# Tuning a nanobody against integration host factor

The target is integration host factor from Eggerthellaceae: MSARKARAALKVRIKIGEVFVADAMAHPDAQDMRVKQFIMAFPGFGCARAEAVMRAAKIAETRRVRSLGTRQRSRLVEILAQG

The starting nanobody, numbered sequentially along its chain: QVQLQESGGGLVQAGGSLRLSCAASGSVFSLNVMGWYRQAPGKQRELVAVIRKDLILYADSVKGRFTISRDNAKNTVYLQMDSLRPEDTAVYYCNAHRRNYGGERYWGQGTQVTVSS

Predicted structure:
């Protein structure tokens, strides 16, 4: 499966909610995604909201999921998983 | 606590059909993702189908042959399995959980589906 097809499949799982946020963030097919693109895969997170989340968490616009630090990962899990 | 009870499994010849049911009971509050997974001997459990509201996802191997549906009033999810093949032989598990994060995934005890050639 191509990288593009594999990433698209993961995004569908995220949209439907079959995968938990932490598991999605750890998924191999998420690692090369831009963080903004990753955030926007979750329901309710459009471009403006994703940008606000990234600013609040001090995540650079060009950052990829594989490059997130532990605190940034925990912060995103909390925000995206709204309990 | 949440209990999931599967039913409808059995022995069927290739090309045949079965309908699985899974009823959720107990503290069913916020269980908005339900689905079916299966595990054949010596293999890892794999996703078969999952449903949330009007969104449905199928494994490629069952697309076009299986249909998932849900009755929210009864907290019950169904899997209609048509055009069954020997490779569909597995224990089928119902799964339920909240969308995205938090809480537990709840699993049924499983129902055996055996497809003979």
């Amino acid at each position: 499966m191509s990288a593009r097809k594999a990433r698209a499949a993961l995004k569908v799982r995220i949209k439907i909610g079959e995968v938990f946020v932490a598991d999605a963030m750890a998924h191999p097919d998420a690692q090369d995604m831009r963080v903004k693109q990753f955030i926007m895969a979750f329901p309710g997170f459009g471009c403006a909201r994703a940008e606000a989340v990234m600013r609040a968490a001090k995540i650079a616009e060009t950052r990829r999921v594989r490059s997130l630090g532990t605190r940034q990962r925990s912060r995103l899990v909390e925000i995206l998983a709204q309990g | 606590q949440v209990q999931l009870q599967e039913s409808g499994g059995g022995l069927v010849q290739a090309g045949g059909s079965l309908r699985l049911s899974c009823a959720a009971s107990g503290s069913v509050f916020s269980l908005n993702v339900m689905g079916w997974y299966r595990q054949a001997p010596g293999k890892q459990r794999e996703l078969v189908a999952v449903i949330r509201k009007d969104l449905i996802l199928y494994a490629d191997s069952v697309k076009g042959r299986f249909t998932i549906s849900r009755d929210n009033a009864k907290n019950t999810v169904y899997l209609q399995m048509d055009s069954l093949r020997p490779e569909d032989t597995a224990v089928y598990y119902c799964n339920a959980h909240r969308r995205n994060y938090g809480g537990e995934r709840y699993w049924g005890q499983g129902t055996q589906v055996t497809v003979s050639s």

Every structure and binding verdict here comes from prediction, not experiment.

## Round 1: isoleucine 51 to leucine

Problem: Claim: this variant binds better than its parent, the starting nanobody. Agree or disagree?

Solution: Disagree; predicted binding is about equal. Either side chain at this CDR2 position only grazes target Ile16, so exchanging similar hydrophobes probably matters little. The parent stays.

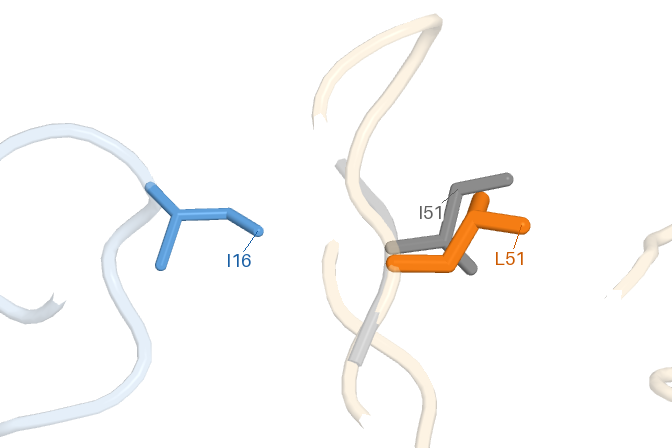
Isoleucine 51 to leucine beside target Ile16, with the old side chain gray, the new one orange and the target blue. Each close-up shows one of several predicted models, with close polar atoms joined by dashes; the text counts only contacts that most of the models share.

## Round 2: arginine 52 to glycine, leucine 57 to methionine, glycine 102 to glutamine

Problem: Should these mutations be avoided?

Solution: Yes, predicted binding drops sharply, and no reliable complex emerges. In the parent, Arg52 hydrogen-bonds to the backbone of target Lys15 and Ile16, Leu57 rests against target Arg13, and Gly102 brushes target Phe20. Losing the arginine side chain is a plausible cause, though not an isolated one. All three are discarded.

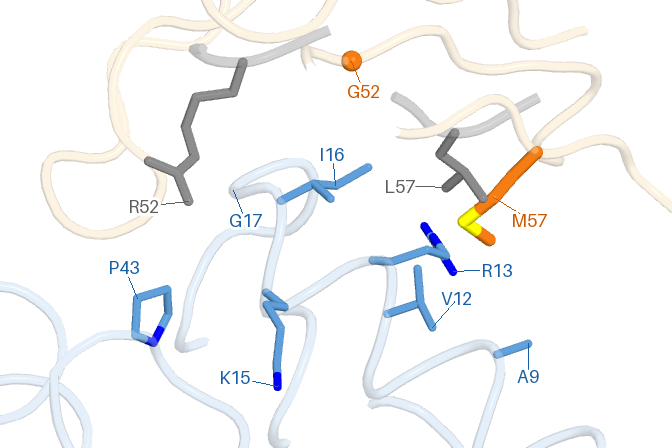
Arginine 52 to glycine and leucine 57 to methionine near target Arg13, Lys15 and Ile16.

## Round 3: asparagine 100 to threonine, glycine 102 to isoleucine

Problem: Would this CDR3 pair disrupt binding?

Solution: No, it enhances predicted binding. Asn100 has no stable contact, whereas Thr100 meets target Gly17. Ile102 puts a hydrophobic side chain against target Ala81, and Leu57 picks up target Val12. The added packing may explain the gain, and both mutations carry forward.

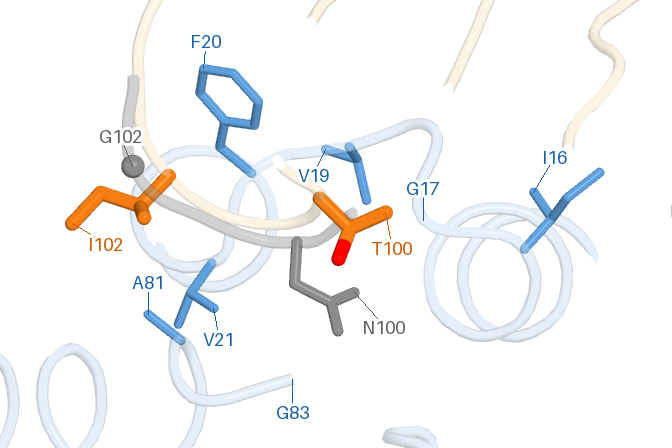
Asparagine 100 to threonine and glycine 102 to isoleucine near target Gly17, Phe20 and Ala81.

## Round 4: arginine 52 to tyrosine, isoleucine 56 to threonine

Problem: Is binding enhanced by this CDR2 pair?

Solution: Yes, the prediction improves. Tyr52 lies against target Ile16, as the parent's arginine does, and position 56 stays peripheral. Elsewhere, Arg99 gains a hydrogen bond to the target's Lys15 backbone while Tyr101 leaves target Ala81. These shifts offer no clear explanation. Both mutations are kept.

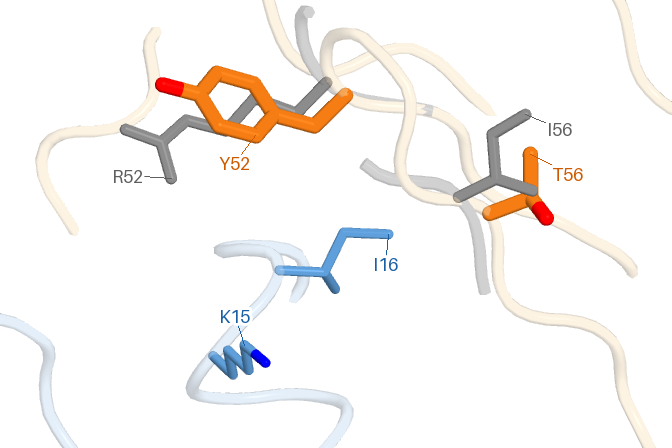
Arginine 52 to tyrosine and isoleucine 56 to threonine beside target Lys15 and Ile16.

## Round 5: tyrosine 101 to threonine, glutamate 104 to lysine

Problem: Claim: this variant outperforms the parent. Agree or disagree?

Solution: Disagree; it is predicted to bind far worse. In CDR3, Tyr101 nestles among target Ile14, Gly17, Val21, Phe42 and Pro43 and hydrogen-bonds to the Ile14 backbone. Thr101 keeps Val21 and Phe42 but trades the others for target Leu80 and Ala81. Position 104 makes no lasting contact either way, so the missing ring is the likelier cause. The parent stays.

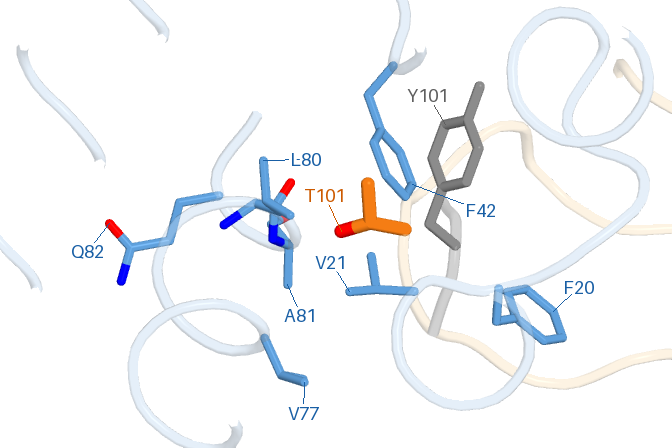
Tyrosine 101 to threonine near target Val21, Phe42, Leu80 and Ala81.

## Round 6: glycine 103 to isoleucine, arginine 105 to methionine

Problem: Should this CDR3 pair be avoided?

Solution: Yes, predicted binding collapses, leaving no dependable pose. Arg105 hydrogen-bonds to the target's Glu18 backbone and leans on target Phe20, which Gly103 just skims. Methionine cannot donate that bond, and isoleucine may crowd the loop. Neither is kept.

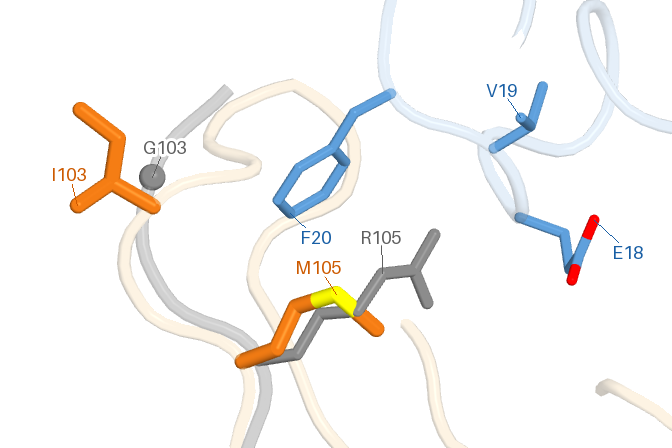
Glycine 103 to isoleucine and arginine 105 to methionine, laid onto the parent's pose near target Glu18 and Phe20.

## Round 7: tyrosine 52 to arginine, leucine 57 to tyrosine, histidine 97 to asparagine

Problem: Would these mutations disrupt binding?

Solution: No, modelled binding improves. Arg52 adds a hydrogen bond to the target's Ile16 backbone. Tyr57 gives up Ile16 but stretches along the target helix over Ala9, Val12 and Arg13. In CDR3, Asn97 retains target Phe20 and bonds to the Gly17 backbone. The nanobody's Val33 and Leu47 also gain contacts. All three mutations carry forward.

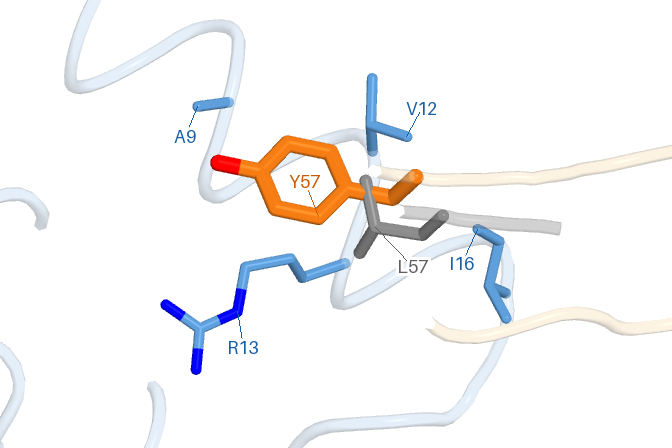
Leucine 57 to tyrosine beside target Ala9, Val12, Arg13 and Ile16.

## Round 8: arginine 52 to leucine

Problem: Is binding enhanced by this mutation?

Solution: No, the prediction is greatly diminished, with no convincing complex. Leucine cannot make arginine's hydrogen bond to the target's Ile16 backbone. Yet tyrosine serves here in round 4 without that bond, so reach or a polar tip may be what leucine lacks. Arg52 stays.

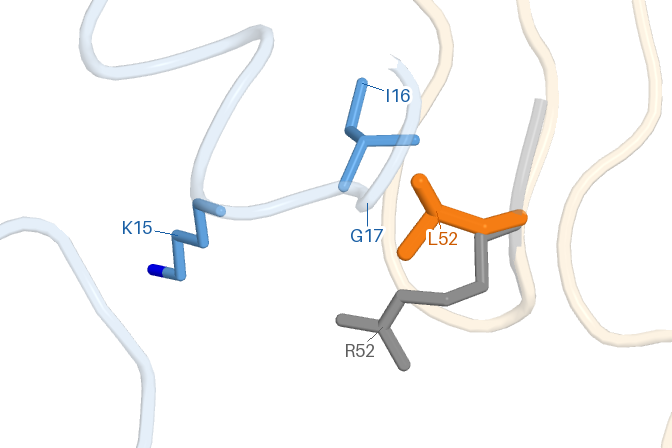
Arginine 52 to leucine, laid onto the parent's pose near target Lys15, Ile16 and Gly17.

## Round 9: tyrosine 57 to leucine

Problem: Claim: this variant is the better binder. Agree or disagree?

Solution: Disagree; predicted binding is much weaker. Leucine regains target Ile16 but loses Ala9. Val33 also lets go of target Ile16 and Gly17, and Leu47 of target Arg13, despite some new CDR3 packing. This single reversal suggests that the broad ring helps seat the nanobody against the helix. Tyr57 stays.

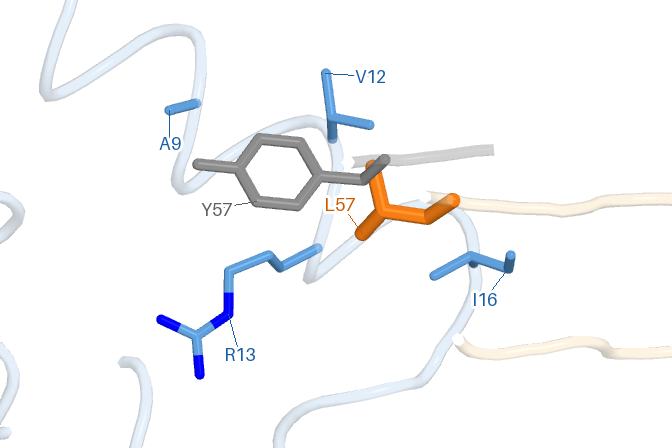
Tyrosine 57 to leucine beside target Ala9, Val12, Arg13 and Ile16.

## Round 10: arginine 99 to glycine

Problem: Should this CDR3 mutation be avoided?

Solution: No, it boosts predicted binding. Arg99 hydrogen-bonds to the backbone of target Lys15 and Ile16 and touches Pro43, and glycine surrenders all of that. However, neighboring Thr100 now packs against target Gln82 and forms a backbone-to-backbone hydrogen bond with it. Glycine's flexibility may let the loop settle more comfortably. This variant becomes the parent.

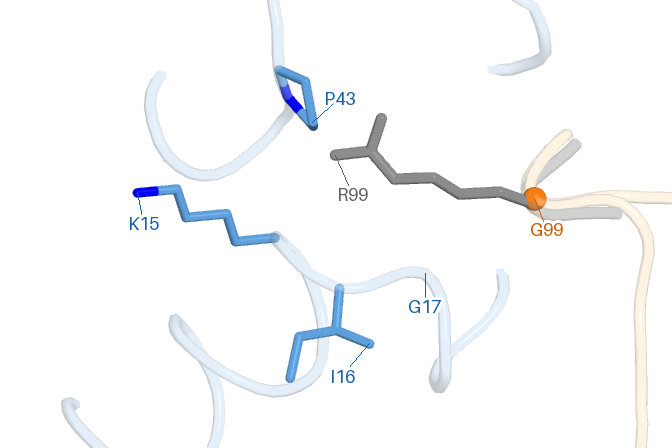
Arginine 99 to glycine near target Lys15, Ile16 and Pro43.

## Round 11: isoleucine 51 to leucine, arginine 52 to isoleucine

Problem: Would this pair disrupt binding?

Solution: Yes, severely in the prediction, which finds no trustworthy pose. Leu51 alone is neutral in round 1, so suspicion falls on position 52. Another short hydrophobe there replaces the arginine that packs against and bonds to target Ile16. The parent stays.

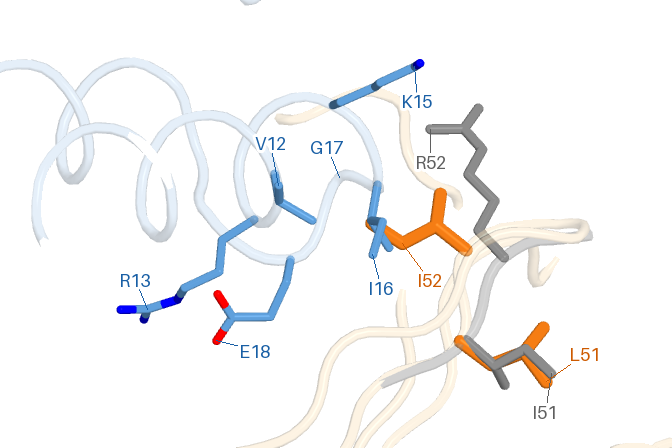
Isoleucine 51 to leucine and arginine 52 to isoleucine, laid onto the parent's pose near target Lys15 and Ile16.

## Round 12: tyrosine 57 to lysine, isoleucine 102 to phenylalanine

Problem: Is binding enhanced by this pair?

Solution: No, it is predicted to fall steeply. Phe102 touches target Ala81 just as isoleucine does, but Lys57 keeps only Val12 of tyrosine's three target partners. A slender, positive side chain probably suits the helix beside target Arg13 poorly. Both mutations are dropped.

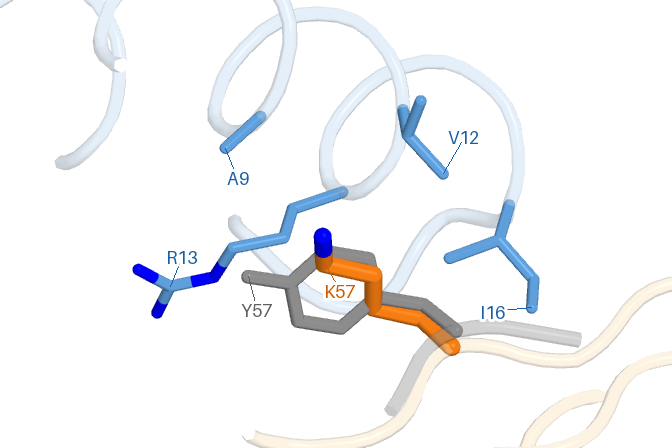
Tyrosine 57 to lysine beside target Ala9, Val12 and Arg13.

## Round 13: valine 50 to arginine, threonine 100 to tyrosine, tyrosine 101 to phenylalanine

Problem: Claim: this variant beats the parent. Agree or disagree?

Solution: Disagree; predicted binding is far worse, without a credible pose. Val50 in CDR2 fits against target Ile16 and Glu18, and Thr100 against target Gln82, so larger residues may crowd either spot. Phe101 also lacks the hydroxyl for bonding to the target's Ile14 and Lys15 backbone. The effects cannot be separated, and the parent stays.

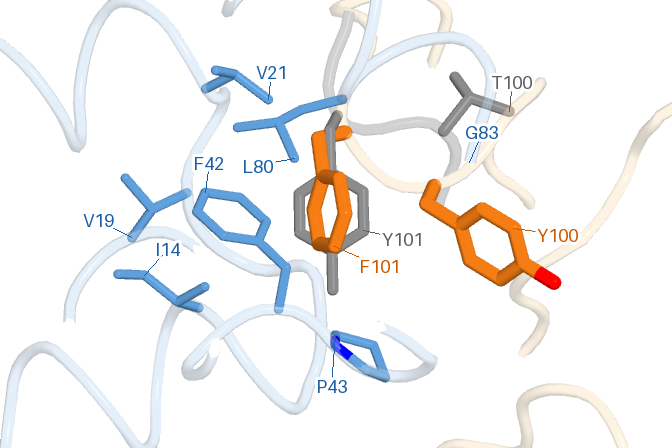
Threonine 100 to tyrosine and tyrosine 101 to phenylalanine near target Ile14, Val21, Phe42 and Pro43.

## Round 14: leucine 55 to valine, tyrosine 101 to methionine, glycine 103 to arginine

Problem: Should these mutations be avoided?

Solution: Yes, computed binding drops heavily. In CDR2, Val55 holds target Ile16 but loses Lys15. Met101 retains target Val21, Phe42 and Pro43 but none of tyrosine's hydrogen bonds, and Thr100 loses target Gln82. Arg103 gains a salt bridge to target Asp23, apparently too little compensation. None is kept.

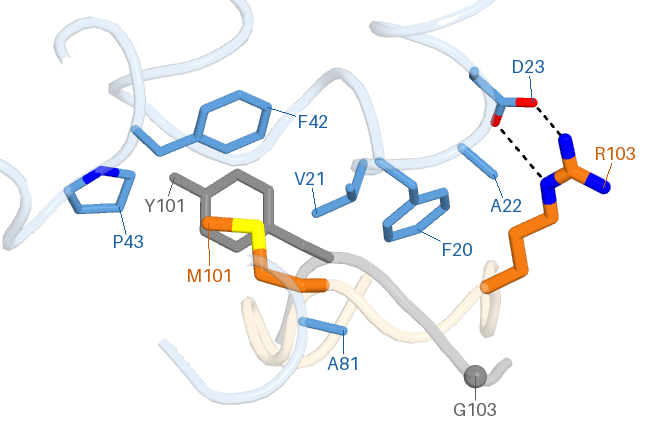
Tyrosine 101 to methionine and glycine 103 to arginine near target Phe20, Val21, Asp23 and Phe42.

## Round 15: valine 50 to phenylalanine, tyrosine 101 to phenylalanine, glycine 103 to serine

Problem: Would these mutations disrupt binding?

Solution: Yes, predicted binding is badly disrupted. Phe50 keeps target Glu18 but loses Ile16. Phe101 shifts toward target Phe45 and Leu80 without tyrosine's hydrogen bonds, while Ser103 rests on target Phe20. Thr100's bond to target Gln82 and Ile102's contact with target Ala81 also vanish, suggesting a displaced loop. The parent stays.

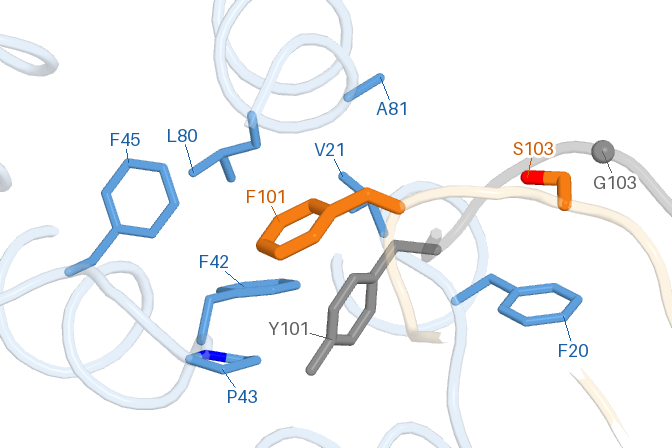
Tyrosine 101 to phenylalanine and glycine 103 to serine near target Phe20, Phe42, Phe45 and Leu80.

## Round 16: leucine 55 to aspartate, tyrosine 101 to phenylalanine, glutamate 104 to aspartate

Problem: Is binding enhanced by these mutations?

Solution: No, predicted binding is diminished. Here Phe101 preserves tyrosine's packing and its backbone bond with target Val21, but not the bonds to target Ile14 and Lys15. That hints at a role for the hydroxyl, although Asp55 also loses target Lys15. Position 104 remains marginal. All three are discarded.

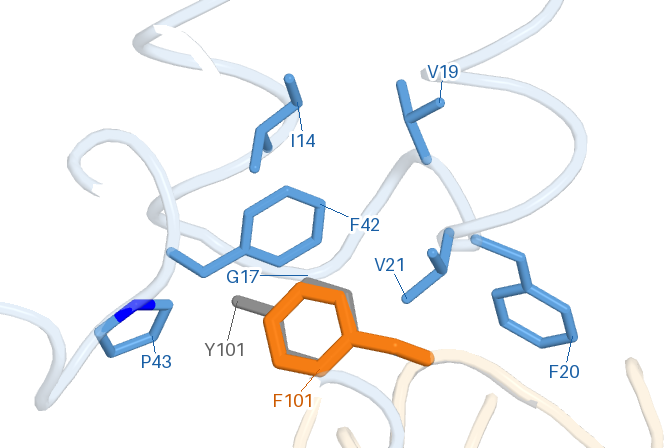
Tyrosine 101 to phenylalanine among target Ile14, Gly17, Val21, Phe42 and Pro43.

## Round 17: tyrosine 101 to arginine, arginine 105 to tyrosine

Problem: Claim: this variant binds better than the parent. Agree or disagree?

Solution: Disagree; it is predicted to bind worse. Arg101 leaves target Ile14 and Lys15 and bonds instead to the backbone of Pro43, Leu80 and Gly83. Tyr105 trades the bond to target Glu18 for bonds to Phe20 and Asp23, and Thr100 loses target Gln82. The new bonds seem not to replace the old fit, so the parent stays.

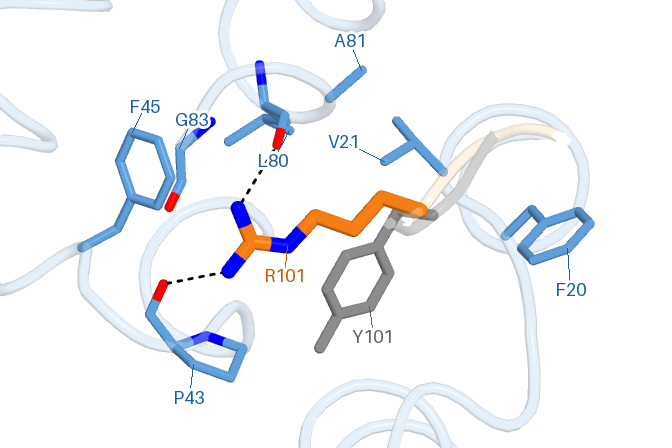
Tyrosine 101 to arginine near target Val21, Pro43, Leu80 and Gly83.

## The final design

The best design overall comes from round 10 and is predicted to bind far better than the start. It carries Thr56, Tyr57, Asn97, Gly99, Thr100 and Ile102, with Arg52 restored.

Final sequence: QVQLQESGGGLVQAGGSLRLSCAASGSVFSLNVMGWYRQAPGKQRELVAVIRKDLTYYADSVKGRFTISRDNAKNTVYLQMDSLRPEDTAVYYCNANRGTYIGERYWGQGTQVTVSS

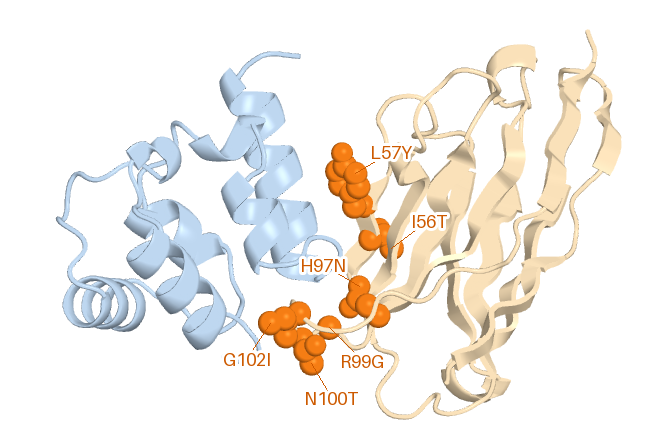
The final complex, with the target pale blue, the nanobody pale orange and side chains that differ from the start as orange spheres.

## What this target wants

The predictions favor a binder that covers the target's Ala9 to Ile16 helical surface and hydrogen-bonds to the backbone of the loop that follows. The clearest preferences, each tested alone, are for tyrosine over leucine at nanobody position 57, arginine over leucine at 52, and glycine over arginine at 99.

Evidence from combined mutations favors Tyr101, with its ring in the hydrophobic patch around target Val21, Phe42 and Pro43 and its hydroxyl available to the backbone. Modest hydrophobes at 33, 50 and 55 surround target Ile16, while framework Tyr37 and Leu47 meet target Glu18. Polar Asn97 and Arg105 bond to the target loop and flank its Phe20, and Thr100 and Ile102 reach target Gln82 and Ala81.

The predictions argue against glycine or short hydrophobes at 52 and against losing the ring at 57. Less conclusively, they disfavor bulk at 50 and replacing Tyr101, Gly103 or Arg105. A new salt bridge or hydrogen bond is not enough reason to keep a variant that loosens the surrounding fit.